Target, an MBL fold metallo-hydrolase from Bacillales (possibly one domain of it): MPQLEFVQISRHIYKLTYKTVVGIPVKINTWYVLDGESVHIIDTGMKDYAHTQLNIAKSLGIPKSILLTHGHLDHINGAKYLRDNLNIPIYAHEVEAPFI
Starting binder, a minibinder of 89 residues: LKEFKGEFKVLQKFLKLTDEKNPEDVESLVDLARSFIDSALKYLNNSKDKDSKDSKEIKKILKELKKELKKDPNYKTVKKIVKKLKKLQ

Modelled complex:
Amino acid sequence: MPQLEFVQISRHIYKLTYKTVVGIPVKINTWYVLDGESVHIIDTGMKDYAHTQLNIAKSLGIPKSILLTHGHLDHINGAKYLRDNLNIPIYAHEVEAPFI
Amino acid sequence: LKEFKGEFKVLQKFLKLTDEKNPEDVESLVDLARSFIDSALKYLNNSKDKDSKDSKEIKKILKELKKELKKDPNYKTVKKIVKKLKKLQ
């Protein structure tokens, strides 16, 4: 069964961790940066995880952008899901700041 | 449970956004509620006030809520849990 961990790590930043063991162990971290009422999503998981991310972001405020720090193919589908449901842009960032 | 005010606010809003007819929504809601209860128990077990009367009473309530959620992991159960948790805030 998947494990979720959702924590406020600072005044303006929440972290959602998703761990699953389906053949290969997977651990995915995503962050939610608050700027006033705006929410900026940092990284995405696969479709199932992205569904949870959708509700987390909307619970925190008004989603405005998605920033991808990794170019993993599986995460692109999650990013598309969020973009299509939230109608917000996706920005890709070079892997020079792995913990944005 | 003042240390979890932000996380609880998100849980309350997540409950409002959940489509109870959508199994994926409900599964995510149950997982979030479980995560909240587990985090609160861990905090209380590691706090300097862990043996206080208030801490023990809150832990007892959280353990009961965890059992309820394990027995019936559904939308109705999480809704009841959120109402009970609100009284602890």
């Amino acid at each position: 069964m998947p494990q979720l961990e959702f924590v406020q790590i600072s005044r303006h930043i929440y972290k959602l961790t998703y761990k699953t063991v389906v053949g290969i162990p997977v651990k995915i971290n995503t962050w939610y940066v608050l700027d006033g009422e705006s929410v900026h999503i940092i990284d995405t998981g696969m479709k199932d995880y992205a569904h949870t991310q959708l509700n987390i972001a909307k619970s925190l405020g008004i989603p405005k952008s998605i920033l991808l720090t990794h170019g993993h193919l599986d995460h692109i589908n999650g990013a598309k899901y969020l973009r299509d449901n939230l109608n917000i842009p996706i920005y890709a960032h070079e892997v020079e700041a792995p913990f944005i | 449970l003042k240390e979890f005010k932000g996380e609880f606010k998100v849980l309350q809003k997540f409950l409002k956004l959940t489509d109870e007819k959508n199994p994926e929504d409900v599964e995510s809601l149950v997982d979030l509620a479980r995560s909240f209860i587990d985090s609160a128990l861990k905090y209380l077990n590691n706090s300097k006030d862990k043996d206080s009367k208030d801490s023990k009473e809150i832990k007892k309530i959280l353990k009961e809520l965890k059992k309820e959620l394990k027995k019936d992991p559904n939308y109705k159960t999480v809704k009841k849990i959120v109402k009970k948790l609100k009284k602890l805030q």

Where does the binder sit? Two of its helices lie against a patch of the target built from the strand residues L4 to Q8 and Y14, the helix residues H51 to L60, and the loop around Y49. The patch is mixed. F6, V7, I56 and L60 are greasy; Q8, H51, T52, N55 and S59 are polar; D48 is negative and K58 positive.

In the starting design, the binder's helix 1 brings E7, V10, K13, F14 and L17 to this surface, and its helix 2 brings E24, D25, S28, D31, L32 and S35. Everything here, structures and outcomes alike, is computed; nothing was measured in a laboratory.

Each round is judged against the incumbent, the best design so far.

## Round 1: K13R

Hey, K13R on the binder's helix 1: good idea or bad idea for predicted binding?

Result: Bad idea; predicted binding drops, and the incumbent stays. K13 rests against the target's S59. Arginine keeps the positive charge but is bulkier, and the model no longer places the side chain reliably. Perhaps the extra bulk fits poorly beside F14, though the contacts don't settle it.

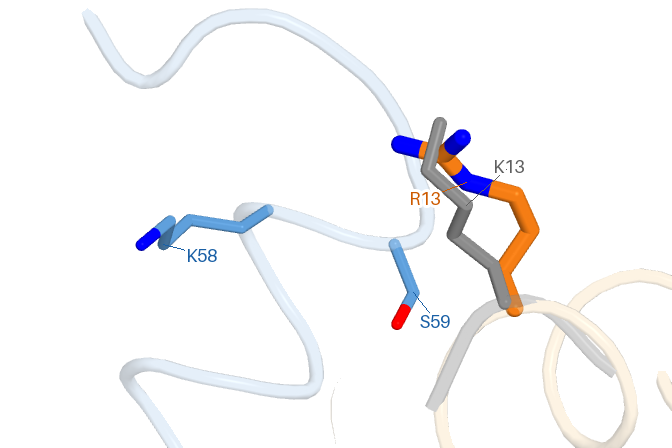
K13R, with the old side chain in gray, the new one in orange, and the target's K58 and S59 in blue. In every panel, a dashed line is a polar contact in that particular model; only those that persist from model to model count as bonds in the text.

## Round 2: F14N

I would be grateful to learn whether F14N, one position along the same helix, is expected to keep, gain or lose binding to the target.

Result: Likely to gain binding, so F14N is carried forward. F14 lies against the target's T52, N55 and I56, while its backbone hydrogen-bonds to S59. N14 gives up T52 and I56, but its side chain hydrogen-bonds to the backbone of N55, and it also bonds to S59. A polar side chain probably suits these polar neighbors better than a ring does. Elsewhere, the binder's D25 gains a hydrogen bond to N55, and S35 now touches L4 while D31 lets go of it.

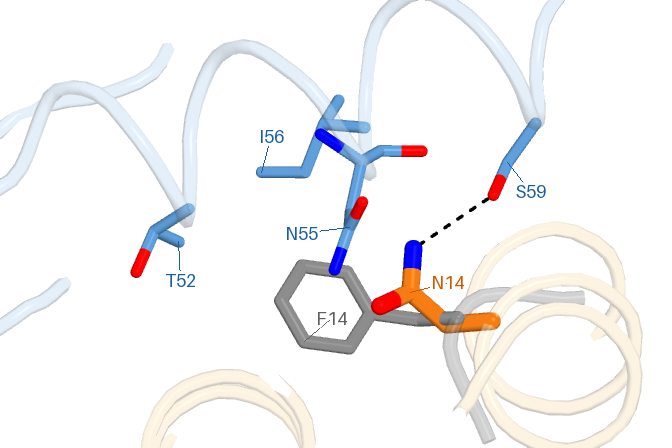
F14N beside the target's T52, N55, I56 and S59.

## Round 3: G6L

How is predicted binding affected by G6L, near the start of helix 1?

Result: Negatively, and by a large margin; the incumbent stays. G6 has no side chain and only grazes the target's Q8 and Y14. Leucine adds bulk, and its modelled position can't be trusted. The likely trouble is size, in a place that may have little room to spare.

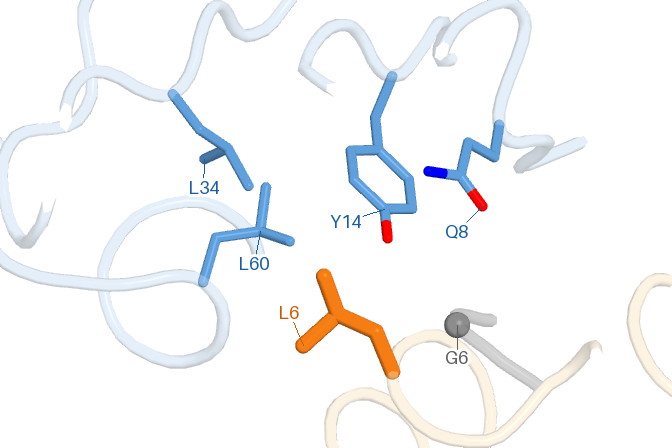
G6L with the target's Q8, Y14, L34 and L60.

## Round 4: D25E+S35N

With respect to the target, would you kindly let me know whether D25E+S35N, both on helix 2, is predicted to be an improvement on the incumbent?

Result: No, a step backward in the prediction, and neither edit is kept. D25 hydrogen-bonds to the target's H51 and N55; E25 has the same charge on a longer side chain and holds neither. S35 hydrogen-bonds to the backbone of L4 and F6; N35 merely rests against L4 and E5. The lost hydrogen bonds probably matter, but the round can't divide the blame. V10's new contact with S59 doesn't make up the difference.

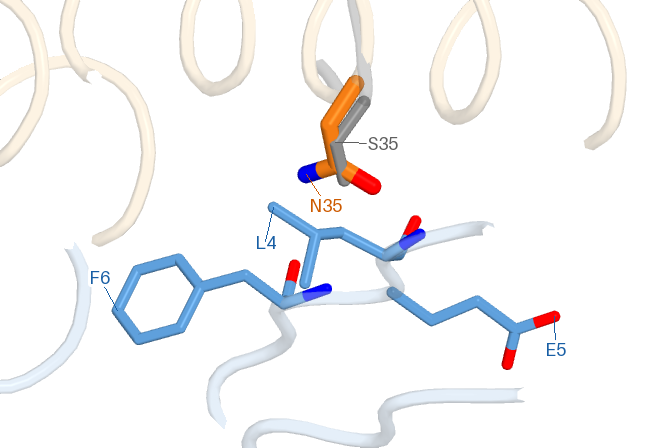
S35N beside the target's L4, E5 and F6.

## Round 5: L32F

If L32F were made, in the middle of helix 2, would the binder be expected to lose grip on the target?

Result: Yes, its predicted grip would loosen, and L32 stays. On paper the edit looks generous: L32 touches the target's F6, and F32 touches both F6 and I56. Yet N14, over on helix 1, loses all its contacts with N55 and S59. A plausible reading is that the larger ring shifts the fit, costing more than it brings.

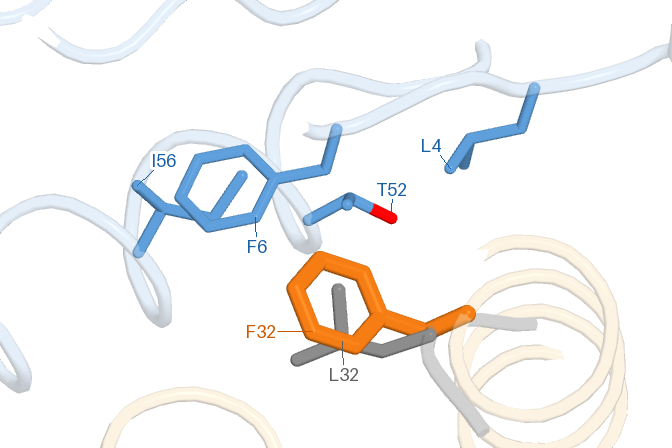
L32F with the target's L4, F6, T52 and I56.

## Round 6: K13H+N14R+L32Y

Could you be kind and say whether, after K13H+N14R+L32Y, the binder is predicted to attach to the target better than before?

Result: No, it is predicted to attach much less well, and the incumbent stays. Before the edits, K13 touches S59, N14 hydrogen-bonds to S59 and the backbone of N55, and L32 meets F6. Afterward, none of the three new side chains has a dependable position. R14 may be part of the problem, since it puts a long positive chain where a compact polar one was working, but the three edits can't be told apart.

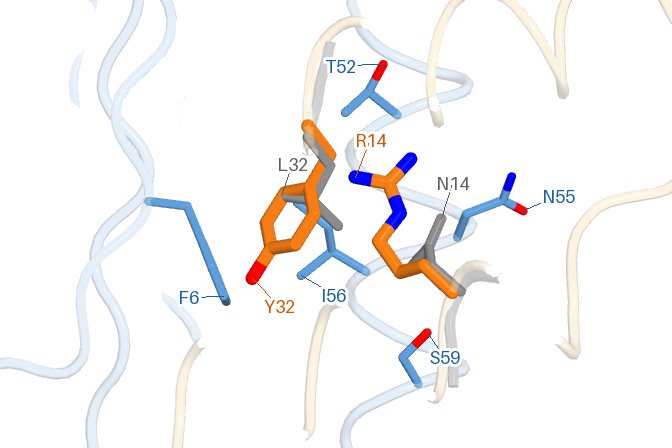
N14R and L32Y, with the variant laid onto the earlier design's pose, near the target's F6, T52, N55, I56 and S59.

## Round 7: E7I+S28L

Hey, E7I+S28L, one edit on each helix: good idea or bad idea for predicted binding?

Result: Bad idea; predicted binding drops a long way, and both edits are dropped. E7 lies along the target's F6, V7 and Q8 and hydrogen-bonds to the backbone of Q8. S28 hydrogen-bonds to T52. Neither isoleucine nor leucine can make such side-chain hydrogen bonds, which may explain part of the loss. How much belongs to each edit is unknown.

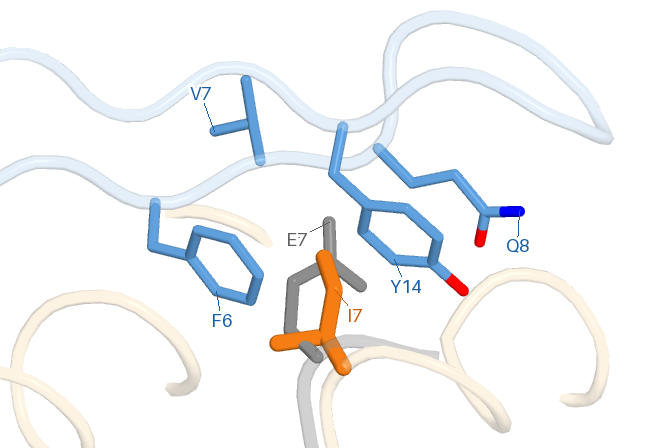
E7I with the target's F6, V7, Q8 and Y14.

## Round 8: E7Y+R34E

I would be grateful to learn whether E7Y+R34E is expected to keep, gain or lose binding.

Result: Likely to lose binding, and heavily; the incumbent stays. At position 7, E7's contacts with F6, V7 and Q8 give way to a tyrosine with no trustworthy placement. On helix 2, R34 only brushes the target's M1, and E34 reverses its charge. The contacts don't show which edit does the harm.

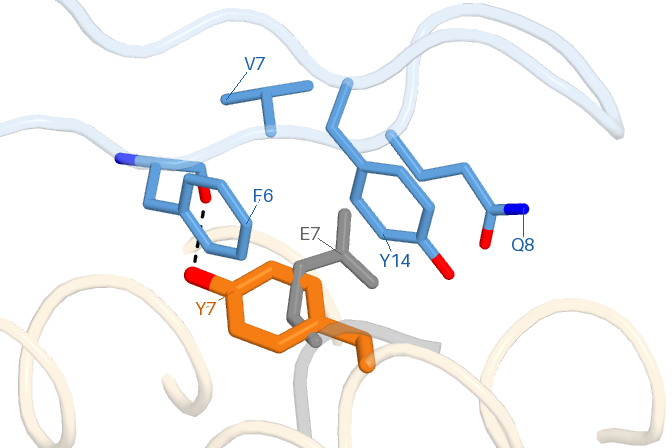
E7Y with the target's F6, V7, Q8 and Y14.

## Round 9: K13R+E27K

How is predicted binding affected by K13R+E27K, now that position 14 is asparagine?

Result: Positively, and both edits are carried forward. R13 keeps K13's contact with S59. On helix 2, E27 has no lasting contact, while K27 comes lightly within reach of the target's D48, Y49 and T52. A positive charge near D48 is probably welcome. S28 gains contact with N55 as N14 loses some of its own there. K13R lost alone in round 1, beside F14; here both its neighbor and its companion edit differ, so neither edit earns the credit by itself.

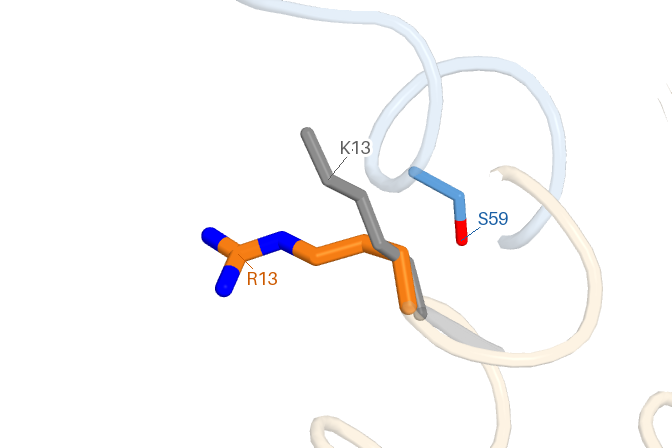
K13R beside the target's S59.

## Round 10: E7L+V10F+S39N

With respect to the target, would you kindly let me know whether E7L+V10F+S39N is predicted to be an improvement on the incumbent?

Result: Yes, a large predicted improvement, and all three edits are carried forward. L7 gives up E7's hydrogen bond to the backbone of Q8 but lies against F6, V7 and Y14. V10 touches F6, Y14 and L60; F10 trades Y14 for I56 and S59. On helix 2, S39 only skims the strand, whereas N39 hydrogen-bonds to the backbone of F6. More greasy surface against a greasy patch is a likely contributor, though the three edits arrive together.

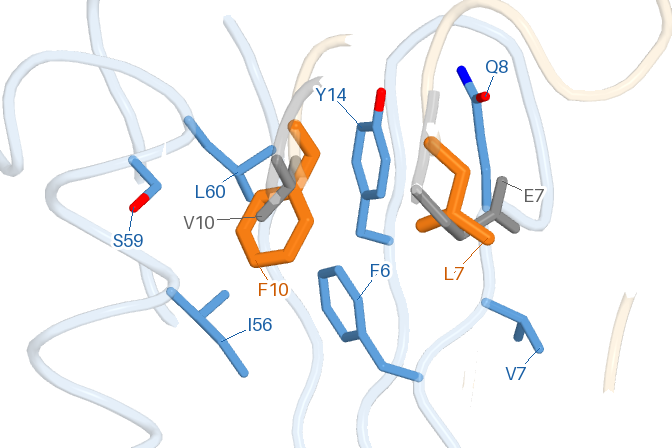
E7L and V10F with the target's F6, V7, Q8, Y14, I56, S59 and L60.

## Round 11: L7E+D54E

If L7E+D54E were made, would the binder be expected to lose grip on the target?

Result: Yes, its predicted grip would loosen, and L7 stays. E7 recovers the hydrogen bond to the backbone of Q8 and keeps V7, but loses F6 and Y14. D54, on helix 3, has no lasting contact with the target before or after. That makes L7E the likelier cause, with a charge replacing a greasy side chain beside F6.

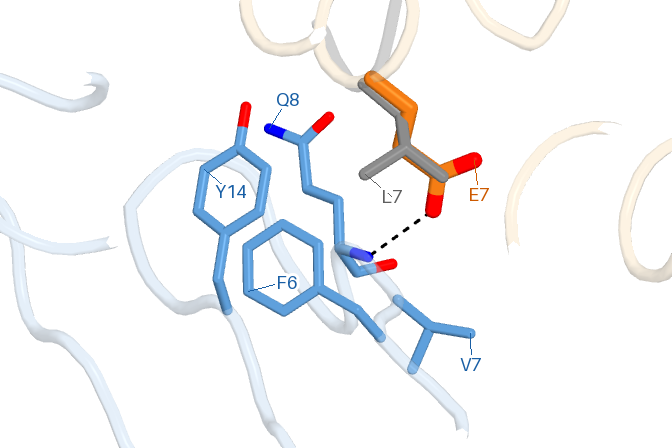
L7E with the target's F6, V7, Q8 and Y14.

## Round 12: D25H+D31M+L32E

Could you be kind and say whether, after D25H+D31M+L32E on helix 2, the binder is predicted to attach better than before?

Result: No, it is predicted to attach far less well, and the incumbent stays. D25 hydrogen-bonds to H51 and N55, D31 touches L4, and L32 meets F6, T52 and I56. None of the replacements is placed dependably. L32E puts a charge where F6 and I56 offer grease, a probable handicap, but the share of each edit stays open.

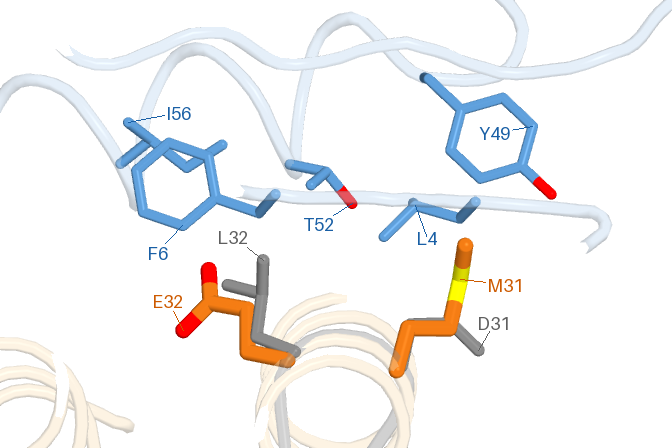
L32E and D31M, with the variant laid onto the earlier design's pose, near the target's L4, F6, Y49, T52 and I56.

## Round 13: K27I

Hey, K27I, a single edit on helix 2: good idea or bad idea for predicted binding?

Result: Bad idea; predicted binding drops sharply, and K27 stays. K27 has only a light touch on Y49, and I27 has no lasting contact. Meanwhile S28 gains a hydrogen bond to T52, and R34 one to the backbone of L4. The contacts alone don't explain so large a loss; giving up a positive charge near D48 may be part of it.

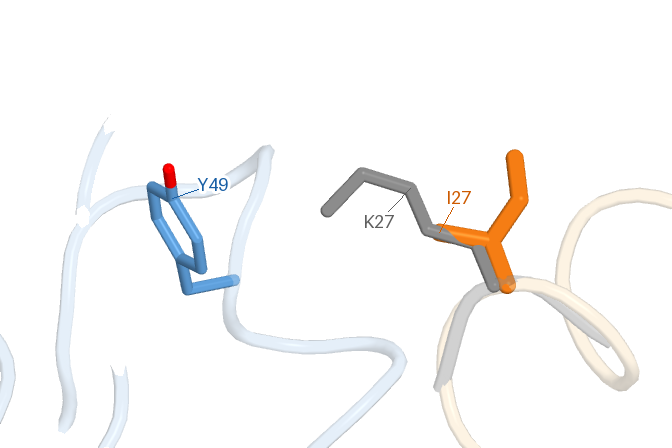
K27I beside the target's Y49.

## Round 14: L7E+L17N

I would be grateful to learn whether L7E+L17N, both on helix 1, is expected to keep, gain or lose binding.

Result: Likely to lose binding, so the incumbent stays. As in round 11, E7 regains the backbone of Q8 but loses F6 and Y14. L17 and N17 alike only graze K58 and S59. The lost greasy contact at position 7 is again the likelier reason, though L17N isn't cleared.

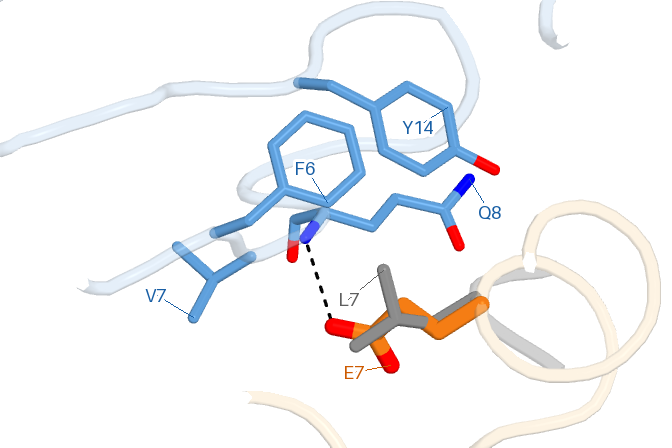
L7E with the target's F6, V7, Q8 and Y14.

## Round 15: Q89M

How is predicted binding affected by Q89M, at the very end of the chain?

Result: It isn't, really; the prediction is about level, and Q89 stays. Neither side chain has a lasting contact with the target, which fits the flat outcome.

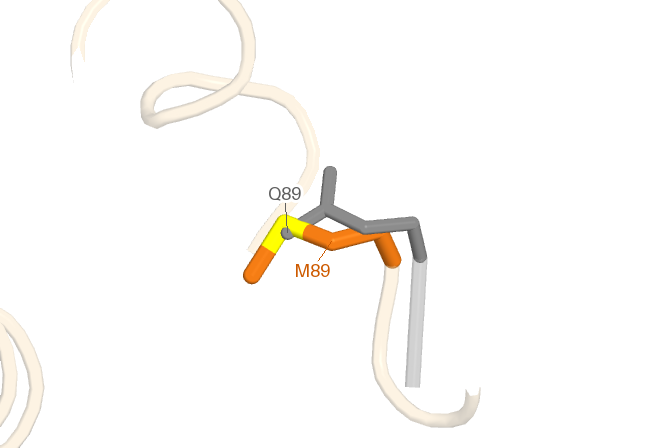
Q89M, with no target residue close enough to be drawn.

## Round 16: F10V+L29F+P73G

With respect to the target, would you kindly let me know whether F10V+L29F+P73G is predicted to be an improvement on the incumbent?

Result: No, a large step backward in the prediction, and F10 stays. V10 keeps F6 and L60 but loses I56 and S59, as a smaller side chain might. L32 also lets go of T52, while L7 gains Q8 and L17 gains K58. Positions 29 and 73 don't touch the target before or after, yet their effect on the binder itself can't be ruled out.

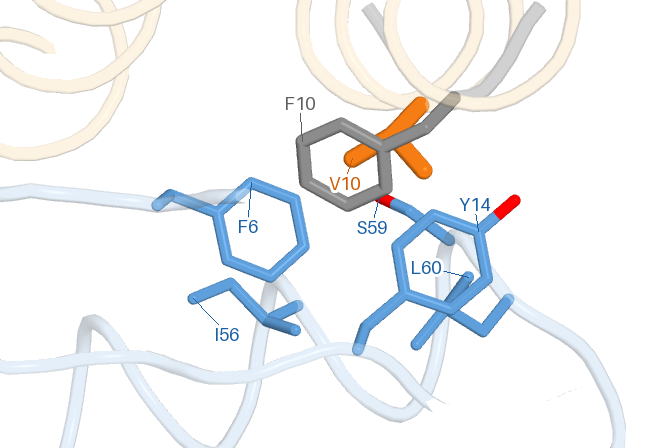
F10V with the target's F6, Y14, I56, S59 and L60.

## Round 17: F10L+R13T+N14K

If F10L+R13T+N14K were made, all on helix 1, would the binder be expected to lose grip on the target?

Result: Yes, its predicted grip would loosen greatly, and none of the edits is kept. F10 covers F6, I56, S59 and L60, R13 touches S59, and N14 hydrogen-bonds to S59. The three replacements have no reliable placement. R13T removes a positive charge and N14K adds one, while F10L removes a ring; which of these matters most is not shown.

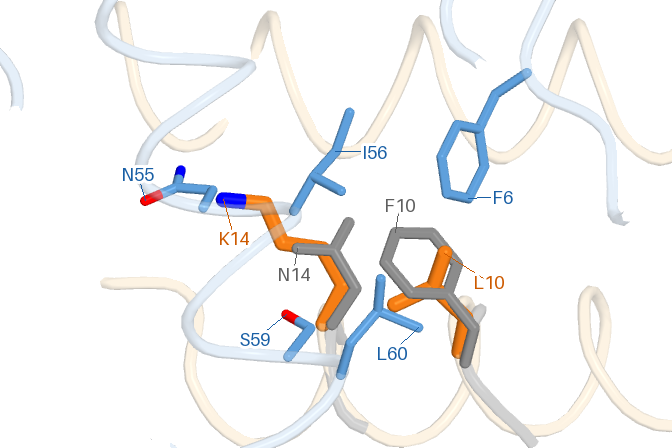
F10L and N14K, with the variant laid onto the earlier design's pose, near the target's F6, N55, I56, S59 and L60.

## What this target wants

The best design overall is the one from round 10, carrying E7L+V10F+K13R+F14N+E27K+S39N, and it is predicted to bind far better than the start: LKEFKGLFKFLQRNLKLTDEKNPEDVKSLVDLARSFIDNALKYLNNSKDKDSKDSKEIKKILKELKKELKKDPNYKTVKKIVKKLKKLQ

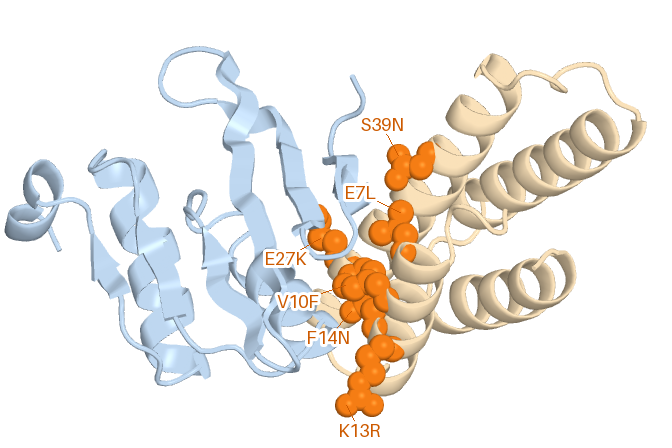
The whole final complex, with the target in pale blue, the binder in pale orange, and the side chains that differ from the start as orange spheres.

So what do the predictions favor? On helix 1, greasy side chains at 7 and 10 to cover F6 and its neighbors. Leucine is the best seen at 7, and glutamate loses to it twice, each time with a companion edit. Isoleucine and tyrosine also failed there, but in mixed rounds and before the other changes, so shape or context may count as well as grease. At 10, phenylalanine is favored over valine and leucine, again only in combinations.

Position 14 favors asparagine, facing N55 and S59; phenylalanine loses to it directly, and arginine and lysine both fail in company. Position 13 takes a positive residue against S59, with arginine's value depending on its surroundings. G6 is best left small.

On helix 2, keep D25 for H51 and N55, and L32 for F6, T52 and I56; a larger ring at 32 does worse even alone. Lysine at 27 suits the neighborhood of D48, and isoleucine there is costly. S28 and S35 offer small polar contacts whose replacements failed only in mixed rounds, and N39 reaches the backbone of F6.

What to avoid? Bulk at position 6, a charge in place of the greasy contacts at 7, and, more tentatively, long positive chains at 14. Changes far from the target, such as Q89M, promise little.